# Shaping an antibody interface against a DUF5817 protein

The target is a DUF5817 domain-containing protein from Nitrososphaerota, possibly just one domain of it. Its site is built mainly from strands and loops, where arginines lie among valines and cysteines.

Target sequence: MGRLYRIVRCSSCGNLQITSARKRFRCVRCGAVQDVSSVKPLYATEDSRRARMVLAELKSRGRISGFRKPAGMKRG

Starting antibody Fv: VH: EVQLVQSGAEVKKPGESLKISCKGSGYTLTYSLIGWVRQMPGKGLEWMGIINPESGYTRYSPSFQGQVTISADKSITTAYLQWSSLKASDTAMYYCARLDFDDDHLEILLWGQGTLVTVSS VL: DIVMTQTPLSSPVTLGQPASISCRSSQSLLTSDGDNIFSWLQQRPGQPPRLLIYEGSNRASGVPDRFSGSGAGTDFTLKISRVEAEDVGVYYCMQDIYGTWTFGGGTKVEIK

Predicted starting complex, target first:
């Protein structure tokens, strides 16, 4: 079973980072320590390379918002 | 051995500006935060604020917000503490401290030797 | 804001006798993996502070085993089993759990 990599947002400063920690992490931007169980990860994967790619994408766009519902969205 | 080396002692007059420095050598772990700490004569330690030298992110203690500026130049591994207009009450010893940490919960806290700032008319 | 309250303010002690210093945090410093984000610092006369104990109970490199830290959550204790002349100084507790740092008021250990 491989390591699980989560993309998490620091509740203190808003920074995004990858953590493979099971219980706690320290924000690499502001230093705040948080329990992994107290955050909702934005993404999770067992592939560290994929985690880095998704993190880079999220940081380059500056967006983590949900979907916009455009006109004409299909009825499902 | 990794060390934090601070700039030398300063004797200043009220109203003058000042910028003191804290230079680190070498890496110990992947991430660093640099804090500034004031110690007034005969008194305890007071946290002034921190800076992440990589991102420039800063956070100030409420008591020091607007009173000093914390900055860094990562190209020379140096953090700075500066005043635009010194007061006699700024007379103190100023320490920098660097928290180094990694993804595996290893942490190291290092202290500079201190910079004595004396402000008198 | 996390307040750190140290007692006593001064601890005069006879050489070779024990000393005990307490620190109480206004909030728990314990993480879910059982670590306390809490340190003890030593400041000898005329010197900068140095890290003595990290995570509540672990001695930093080069710290003699006569120093021990205990406690968890909100209540922490530093003990020196046999005080030596070089232990004279001021001891501070410190927390940095939420990205801001707080120090206790300090405890002066001195030889009587």
């Amino acid at each position: 079973m491989g390591r699980l990599y989560r993309i998490v947002r620091c509740s203190s400063c808003g920074n995004l980072q990858i953590t493979s920690a099971r219980k706690r992490f320290r924000c690499v931007r502001c230093g705040a320590v948080q329990d992994v169980s107290s955050v909702k990860p934005l993404y999770a994967t067992e592939d560290s390379r994929r985690a880095r790619m998704v993190l880079a994408e999220l940081k380059s766009r500056g967006r983590i918002s949900g979907f916009r519902k455009p006109a004409g969205m299909k009825r499902g | 051995e990794v060390q934090l080396v601070q700039s030398g002692a300063e004797v200043k007059k009220p109203g003058e500006s000042l910028k003191i420095s804290c230079k680190g050598s070498g890496y110990t772990l992947t991430y660093s935060l640099i804090g500034w700490v004031r110690q007034m004569p005969g008194k305890g330690l007071e946290w002034m604020g921190i800076i992440n030298p990589e991102s420039g992110y800063t956070r100030y203690s409420p008591s020091f917000q607007g009173q000093v500026t914390i900055s860094a130049d990562k190209s020379i591994t140096t953090a700075y503490l500066q005043w635009s207009s010194l007061k006699a009450s700024d007379t103190a010893m100023y320490y920098c401290a660097r928290l180094d940490f990694d993804d595996d919960h290893l942490e190291i806290l290092l202290w500079g030797q201190g910079t004595l700032v004396t402000v008198s008319s | 804001d996390i307040v750190m309250t140290q007692t006593p303010l001064s601890s005069p002690v006879t050489l070779g006798q024990p000393a005990s210093i307490s620190c109480r945090s206004s909030q728990s410093l314990l993480t879910s993996d059982g670590d306390n984000i809490f340190s003890w610092l030593q400041q000898r006369p005329g010197q900068p502070p140095r890290l003595l104990i990290y995570e509540g109970s672990n001695r930093a490199s080069g710290v003699p085993d006569r120093f021990s830290g205990s406690g968890a959550g909100t209540d922490f204790t530093l003990k020196i089993s046999r005080v030596e002349a070089e232990d004279v100084g001021v001891y501070y507790c410190m927390q940095d759990i939420y990205g801001t740092w707080t120090f206790g008021g300090g405890t002066k250990v001195e030889i009587k």

Binder residues are marked VH or VL, and numbering runs sequentially along each chain rather than following an antibody scheme. All structures and binding changes here are computed, not measured. Each step alters the best design so far, called the parent, and only improvements are carried forward.

## 1. VH Phe101Trp, VL Asp33Glu and VL Asp35Glu

These swaps in CDR-H3 and CDR-L1 leave predicted binding about the same, so the parent stays. The larger ring keeps target Arg26 and Val28 but trades Cys27 for Gly31. VL Glu35 preserves a salt bridge to target Arg24, while VL Glu33 loses its own.

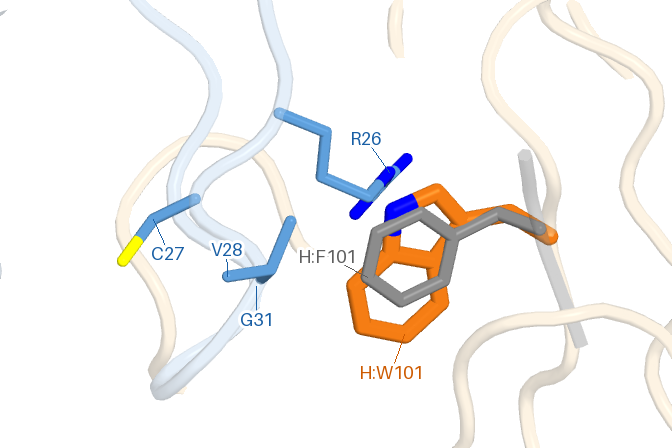
VH Phe101Trp, with the old side chain gray, the new one orange, and target Arg26, Cys27, Val28 and Gly31 blue. These views use one predicted model apiece and draw its polar contacts as dashes; only those that persist from model to model count as bonds in the text.

## 2. VH Tyr57Asp, VH Arg59Asn and VL Tyr98Asp

The modelled interface deteriorates with this trio. In CDR-H2, VH Tyr57 covers target Cys13, Arg29 and Cys30, whereas aspartate reaches only Arg29. VH Asn59 hydrogen-bonds to the target's Cys30 backbone instead of Ser12, and VL position 98 remains peripheral. Lost aromatic packing is one plausible cause.

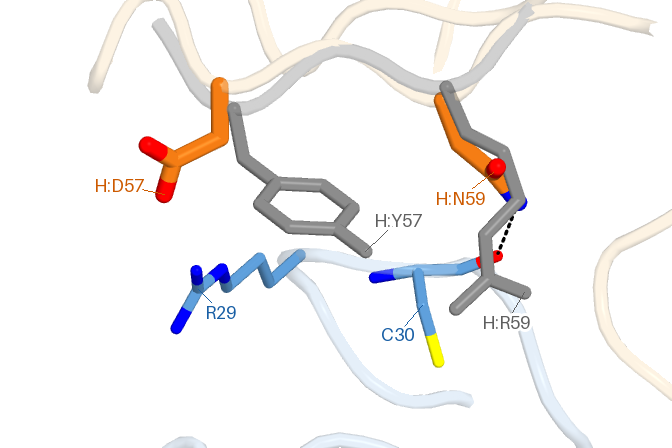
VH Tyr57Asp and Arg59Asn beside target Arg29 and Cys30, with the parent overlaid on the new pose.

## 3. VH Arg59Leu

This swap is predicted to weaken binding sharply. Leucine cannot supply the arginine's hydrogen bond to target Ser12, which suggests a need for a polar group here, although the variant yields no reliable pose to inspect.

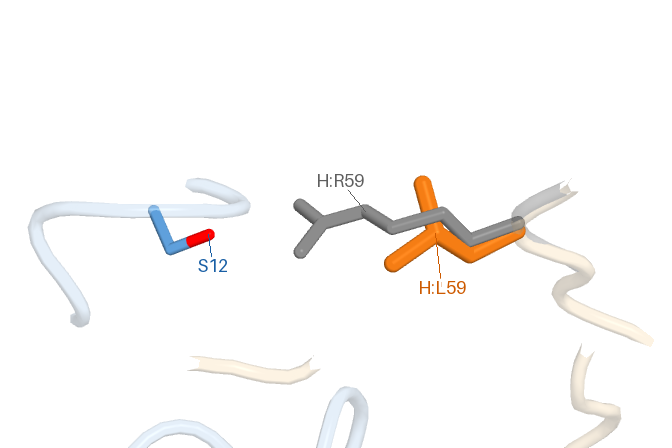
VH Arg59Leu overlaid on the parent's pose, near target Ser12.

## 4. VH Phe101Arg, VL Thr31Val and VL Asp33Gly

Together these bring a large predicted loss. In the parent, VH Phe101 lies against target Arg26, Cys27 and Val28, and both VL residues touch target Arg24. The variant cannot be placed confidently, but adding a positive charge and removing a negative one probably suits this basic surface poorly.

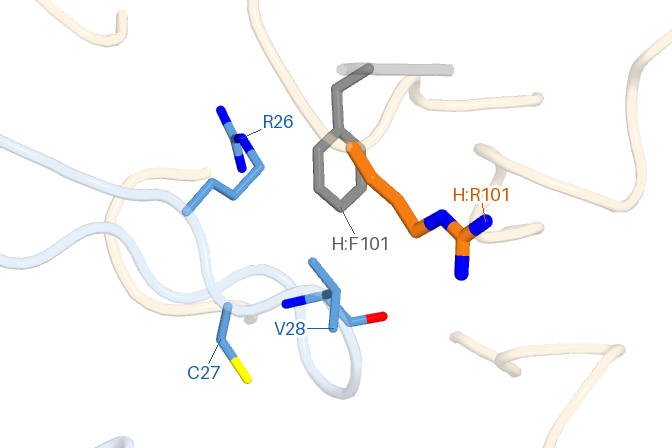
VH Phe101Arg on the parent's pose, with target Arg26, Cys27 and Val28.

## 5. VH Asn52Ile

With isoleucine in this CDR-H2 position, the Fv is predicted to bind worse. Asparagine hydrogen-bonds to the backbone of target Val28 and Arg29; isoleucine only packs against them and Cys30. VH Ser55 picks up a bond to the target's Val28 backbone, apparently too little compensation.

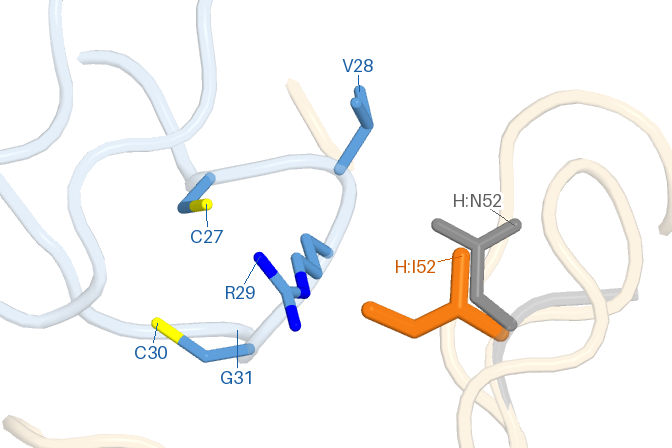
VH Asn52Ile along target Cys27 to Gly31, with the parent overlaid on the new pose.

## 6. VL Gly99Tyr

The modelled interface deteriorates severely after this CDR-L3 swap. Glycine just grazes target Cys30, Gly31 and Ala32. There may be no room for a ring so near that turn, though without a dependable pose, crowding remains an inference.

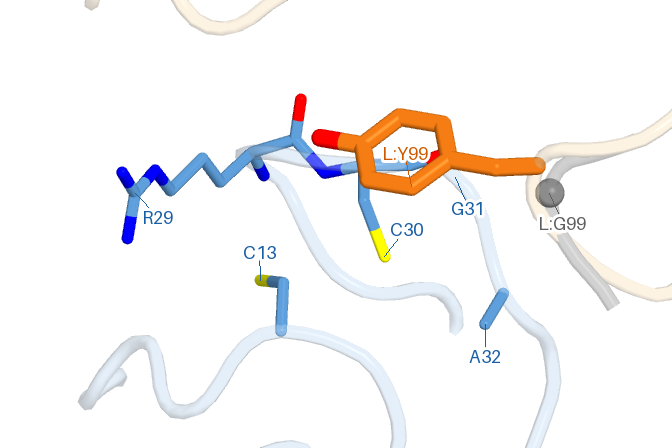
VL Gly99Tyr on the parent's pose, near target Cys13 and Arg29 to Ala32.

## 7. VL Thr31Ser

Removing this methyl group from CDR-L1 is predicted to weaken binding. Threonine rests against target Arg24, whereas serine instead hydrogen-bonds to target Asp35. The packing seems worth more than the new polar contact.

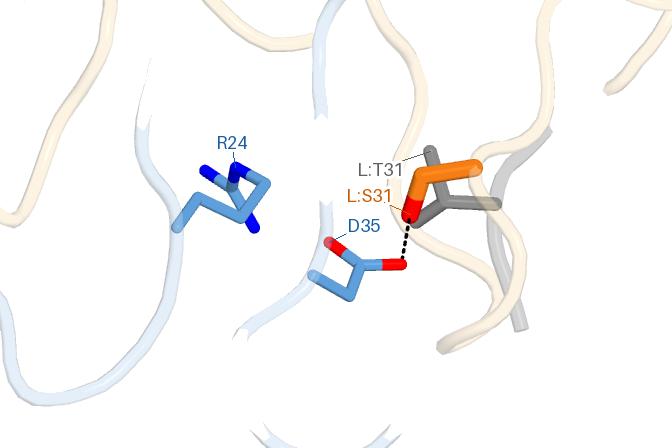
VL Thr31Ser with target Arg24 and Asp35, the parent overlaid on the new pose.

## 8. VH Leu33Tyr, VH Phe101Gln and VH Glu107Asp

The combination gives a predicted loss. In CDR-H1, VH Tyr33 engages more than leucine does, adding packing and hydrogen bonds to the backbone of target Cys27 and Gly31. But VH Gln101 hardly reaches the target, and the shorter VH Asp107 loses the salt bridge to target Arg26. Those CDR-H3 losses probably outweigh the additions.

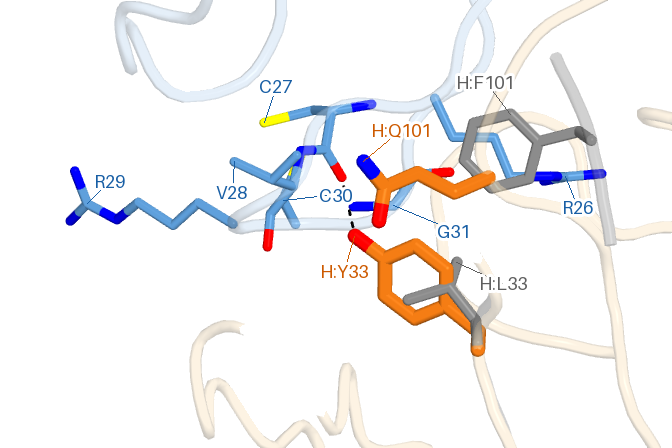
VH Leu33Tyr and Phe101Gln along target Arg26 to Gly31, with the parent overlaid on the new pose.

## 9. VH Leu99Trp

This CDR-H3 variant is predicted to bind worse. Both side chains lean on target Arg26, but with tryptophan present, VH Phe101 loses touch with target Cys27. The extra bulk finds no new partner and may disturb the loop.

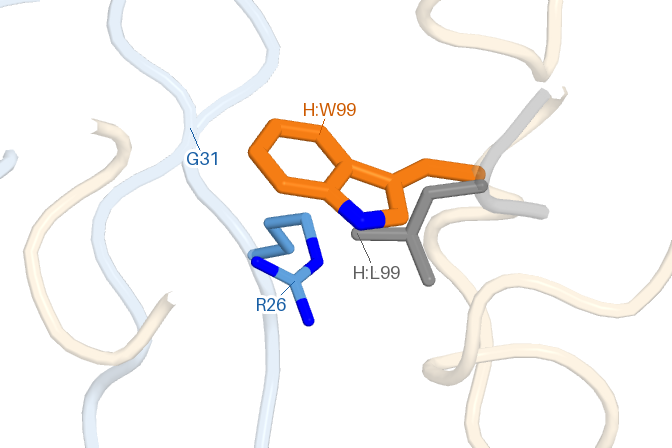
VH Leu99Trp near target Arg26 and Gly31, with the parent overlaid on the new pose.

## 10. VL Thr31Asn

A large predicted loss follows this swap. No trustworthy pose shows what replaces the packing against target Arg24. Taken with serine, the result suggests that threonine's compact, branched shape matters more than polarity alone.

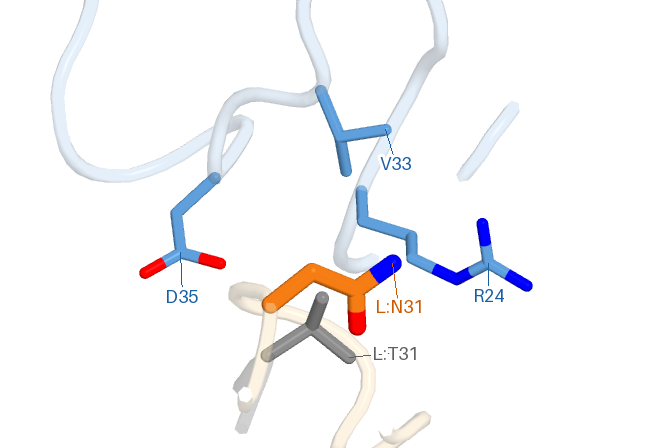
VL Thr31Asn on the parent's pose, with target Arg24, Val33 and Asp35.

## 11. VL Ile97Phe

This CDR-L3 swap is predicted to strengthen binding, and it enters the parent. The backbone-to-backbone hydrogen bond with target Val33 persists, and the ring now also packs against that valine. Added hydrophobic contact beside an existing anchor is the likely benefit.

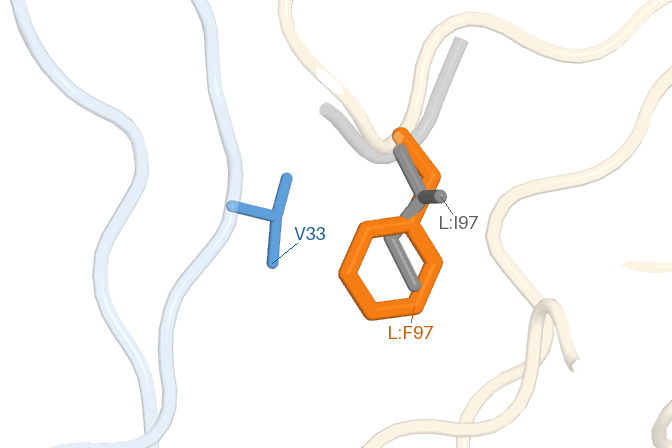
VL Ile97Phe beside target Val33.

## 12. VL Asp35Thr

The modelled interface improves with this CDR-L1 swap, which is also kept. A salt bridge to target Arg24 becomes a hydrogen bond, with packing preserved. The contacts alone do not explain the gain. Since VL Asp33 and VL Glu55 already pair with that arginine, a neutral partner may ease repulsion among the acids.

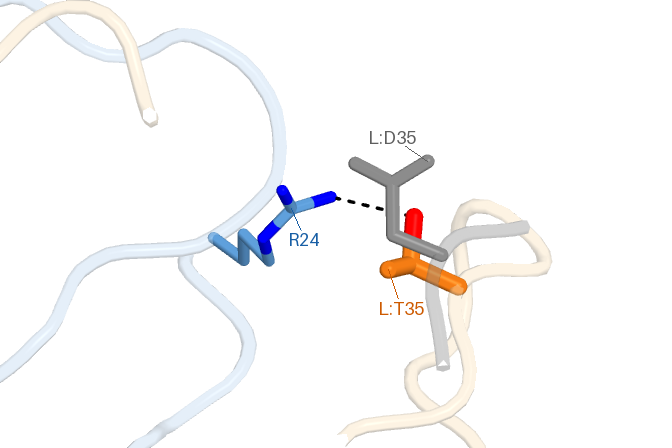
VL Asp35Thr beside target Arg24.

## 13. VH Ile50Gly, VL Tyr98Val and VL Gly99Asp

These swaps are predicted to weaken binding. Glycine removes VH Ile50's packing against target Cys30, and VL Val98 stays marginal. VL Asp99 now touches that cysteine and hydrogen-bonds to target Ser12, while VH Arg59 loses its bond to the same serine. The new contacts seem poor substitutes, but no single swap can be blamed.

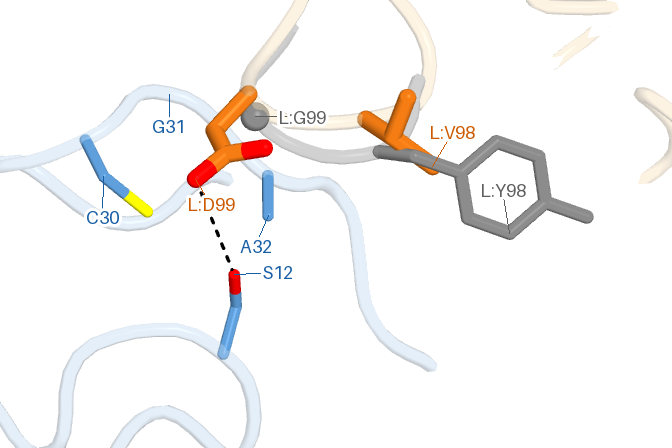
VL Gly99Asp and Tyr98Val with target Ser12, Cys30, Gly31 and Ala32.

## 14. VH Leu33Asp

With this CDR-H1 swap, the Fv is predicted to bind far worse. In the current parent, leucine rests on target Cys30. The variant's pose is uncertain, but burying a carboxylate in place of a hydrophobic group would probably be costly.

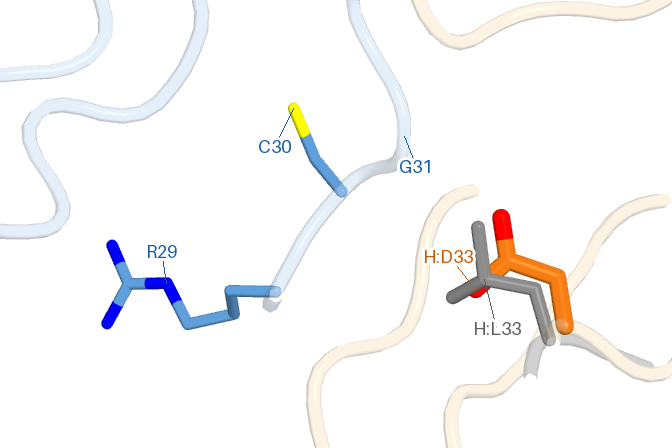
VH Leu33Asp on the parent's pose, near target Arg29, Cys30 and Gly31.

## 15. VH Tyr31Arg

The modelled interface deteriorates with arginine in this CDR-H1 position. Contact with target Val28 survives, and VH Asp103 gains hydrogen bonds to target Thr19 and Ser20. However, VH Leu33 and VH Arg59 no longer pack against target Cys30, nor VH Tyr57 against target Cys13, suggesting an unfavourable shift in how the Fv sits.

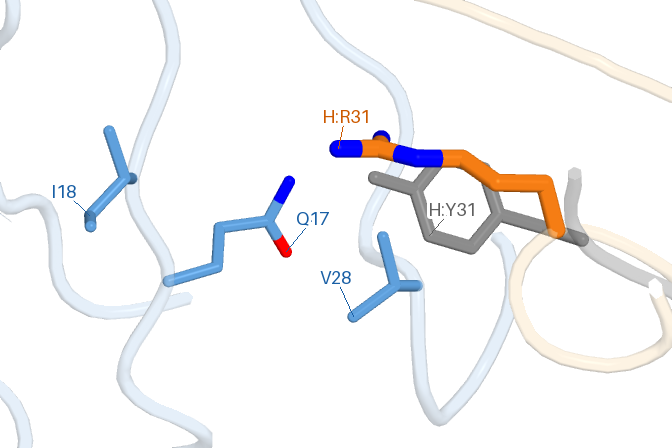
VH Tyr31Arg with target Gln17, Ile18 and Val28.

## 16. VH Ser55Leu, VH Asp104Glu and VL Tyr98Phe

This set brings a predicted gain and is kept. VH Leu55 packs against target Arg29, which serine only brushes. VH Glu104 reaches target Arg3 for a salt bridge that aspartate lacks, while VL Phe98 remains peripheral.

Elsewhere, VH Asp103 engages target Ser20 and Ala21. VH Leu33 and VH Phe101 lose target Cys30 and Cys27 respectively, and VH Asn52 drops its bond to the target's Arg29 backbone. Longer reach plausibly helps, but the swaps' contributions cannot be separated.

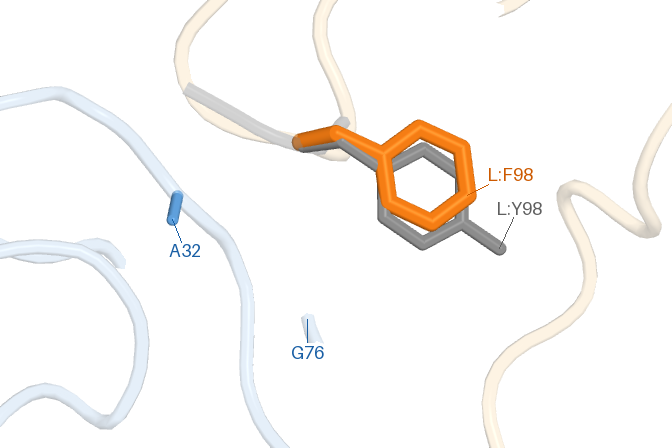
VL Tyr98Phe with target Ala32 and Gly76.

## The resulting design

The best design carries VH Ser55Leu and Asp104Glu with VL Asp35Thr, Ile97Phe and Tyr98Phe. It has a confidently modelled interface and is predicted to bind far better than the start.

Final sequence: VH: EVQLVQSGAEVKKPGESLKISCKGSGYTLTYSLIGWVRQMPGKGLEWMGIINPELGYTRYSPSFQGQVTISADKSITTAYLQWSSLKASDTAMYYCARLDFDDEHLEILLWGQGTLVTVSS VL: DIVMTQTPLSSPVTLGQPASISCRSSQSLLTSDGTNIFSWLQQRPGQPPRLLIYEGSNRASGVPDRFSGSGAGTDFTLKISRVEAEDVGVYYCMQDFFGTWTFGGGTKVEIK

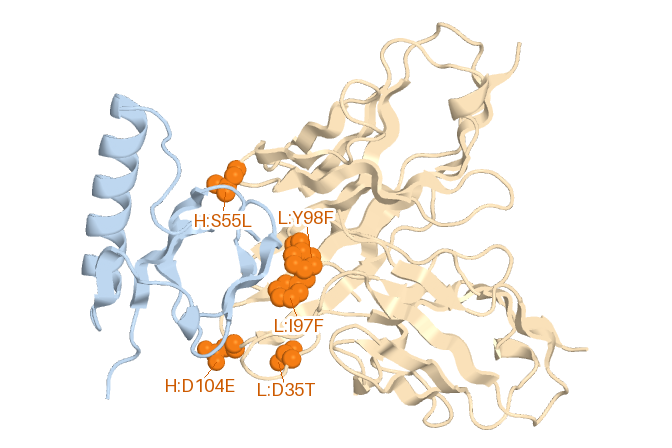
The whole complex, with the target pale blue, the binder pale orange and side chains that differ from the start as orange spheres.

## What this target wants

The predictions favour acids facing the target's arginines: VH Glu107 and VL Asp96 at Arg26, VL Asp33 and VL Glu55 at Arg24, and possibly VH Glu104 at Arg3. More charge is not always preferred, since threonines at VL 31 and 35 suit target Arg24 best among the residues tried.

Around target Arg26 to Cys30, the models favour hydrophobic or aromatic side chains at VH 31, 50, 57, 99 and 101, and perhaps 55. Hydrogen bonds come from VH Asn52 to the target backbone and from VH Arg59 to target Ser12. VL Phe97 offers target Val33 both a backbone bond and a ring.

The predictions argue against replacing those VH hydrogen-bond donors with aliphatic residues, adding bulk at VH 99 or VL 99, and placing an acid at VH 33 or an arginine at VH 31.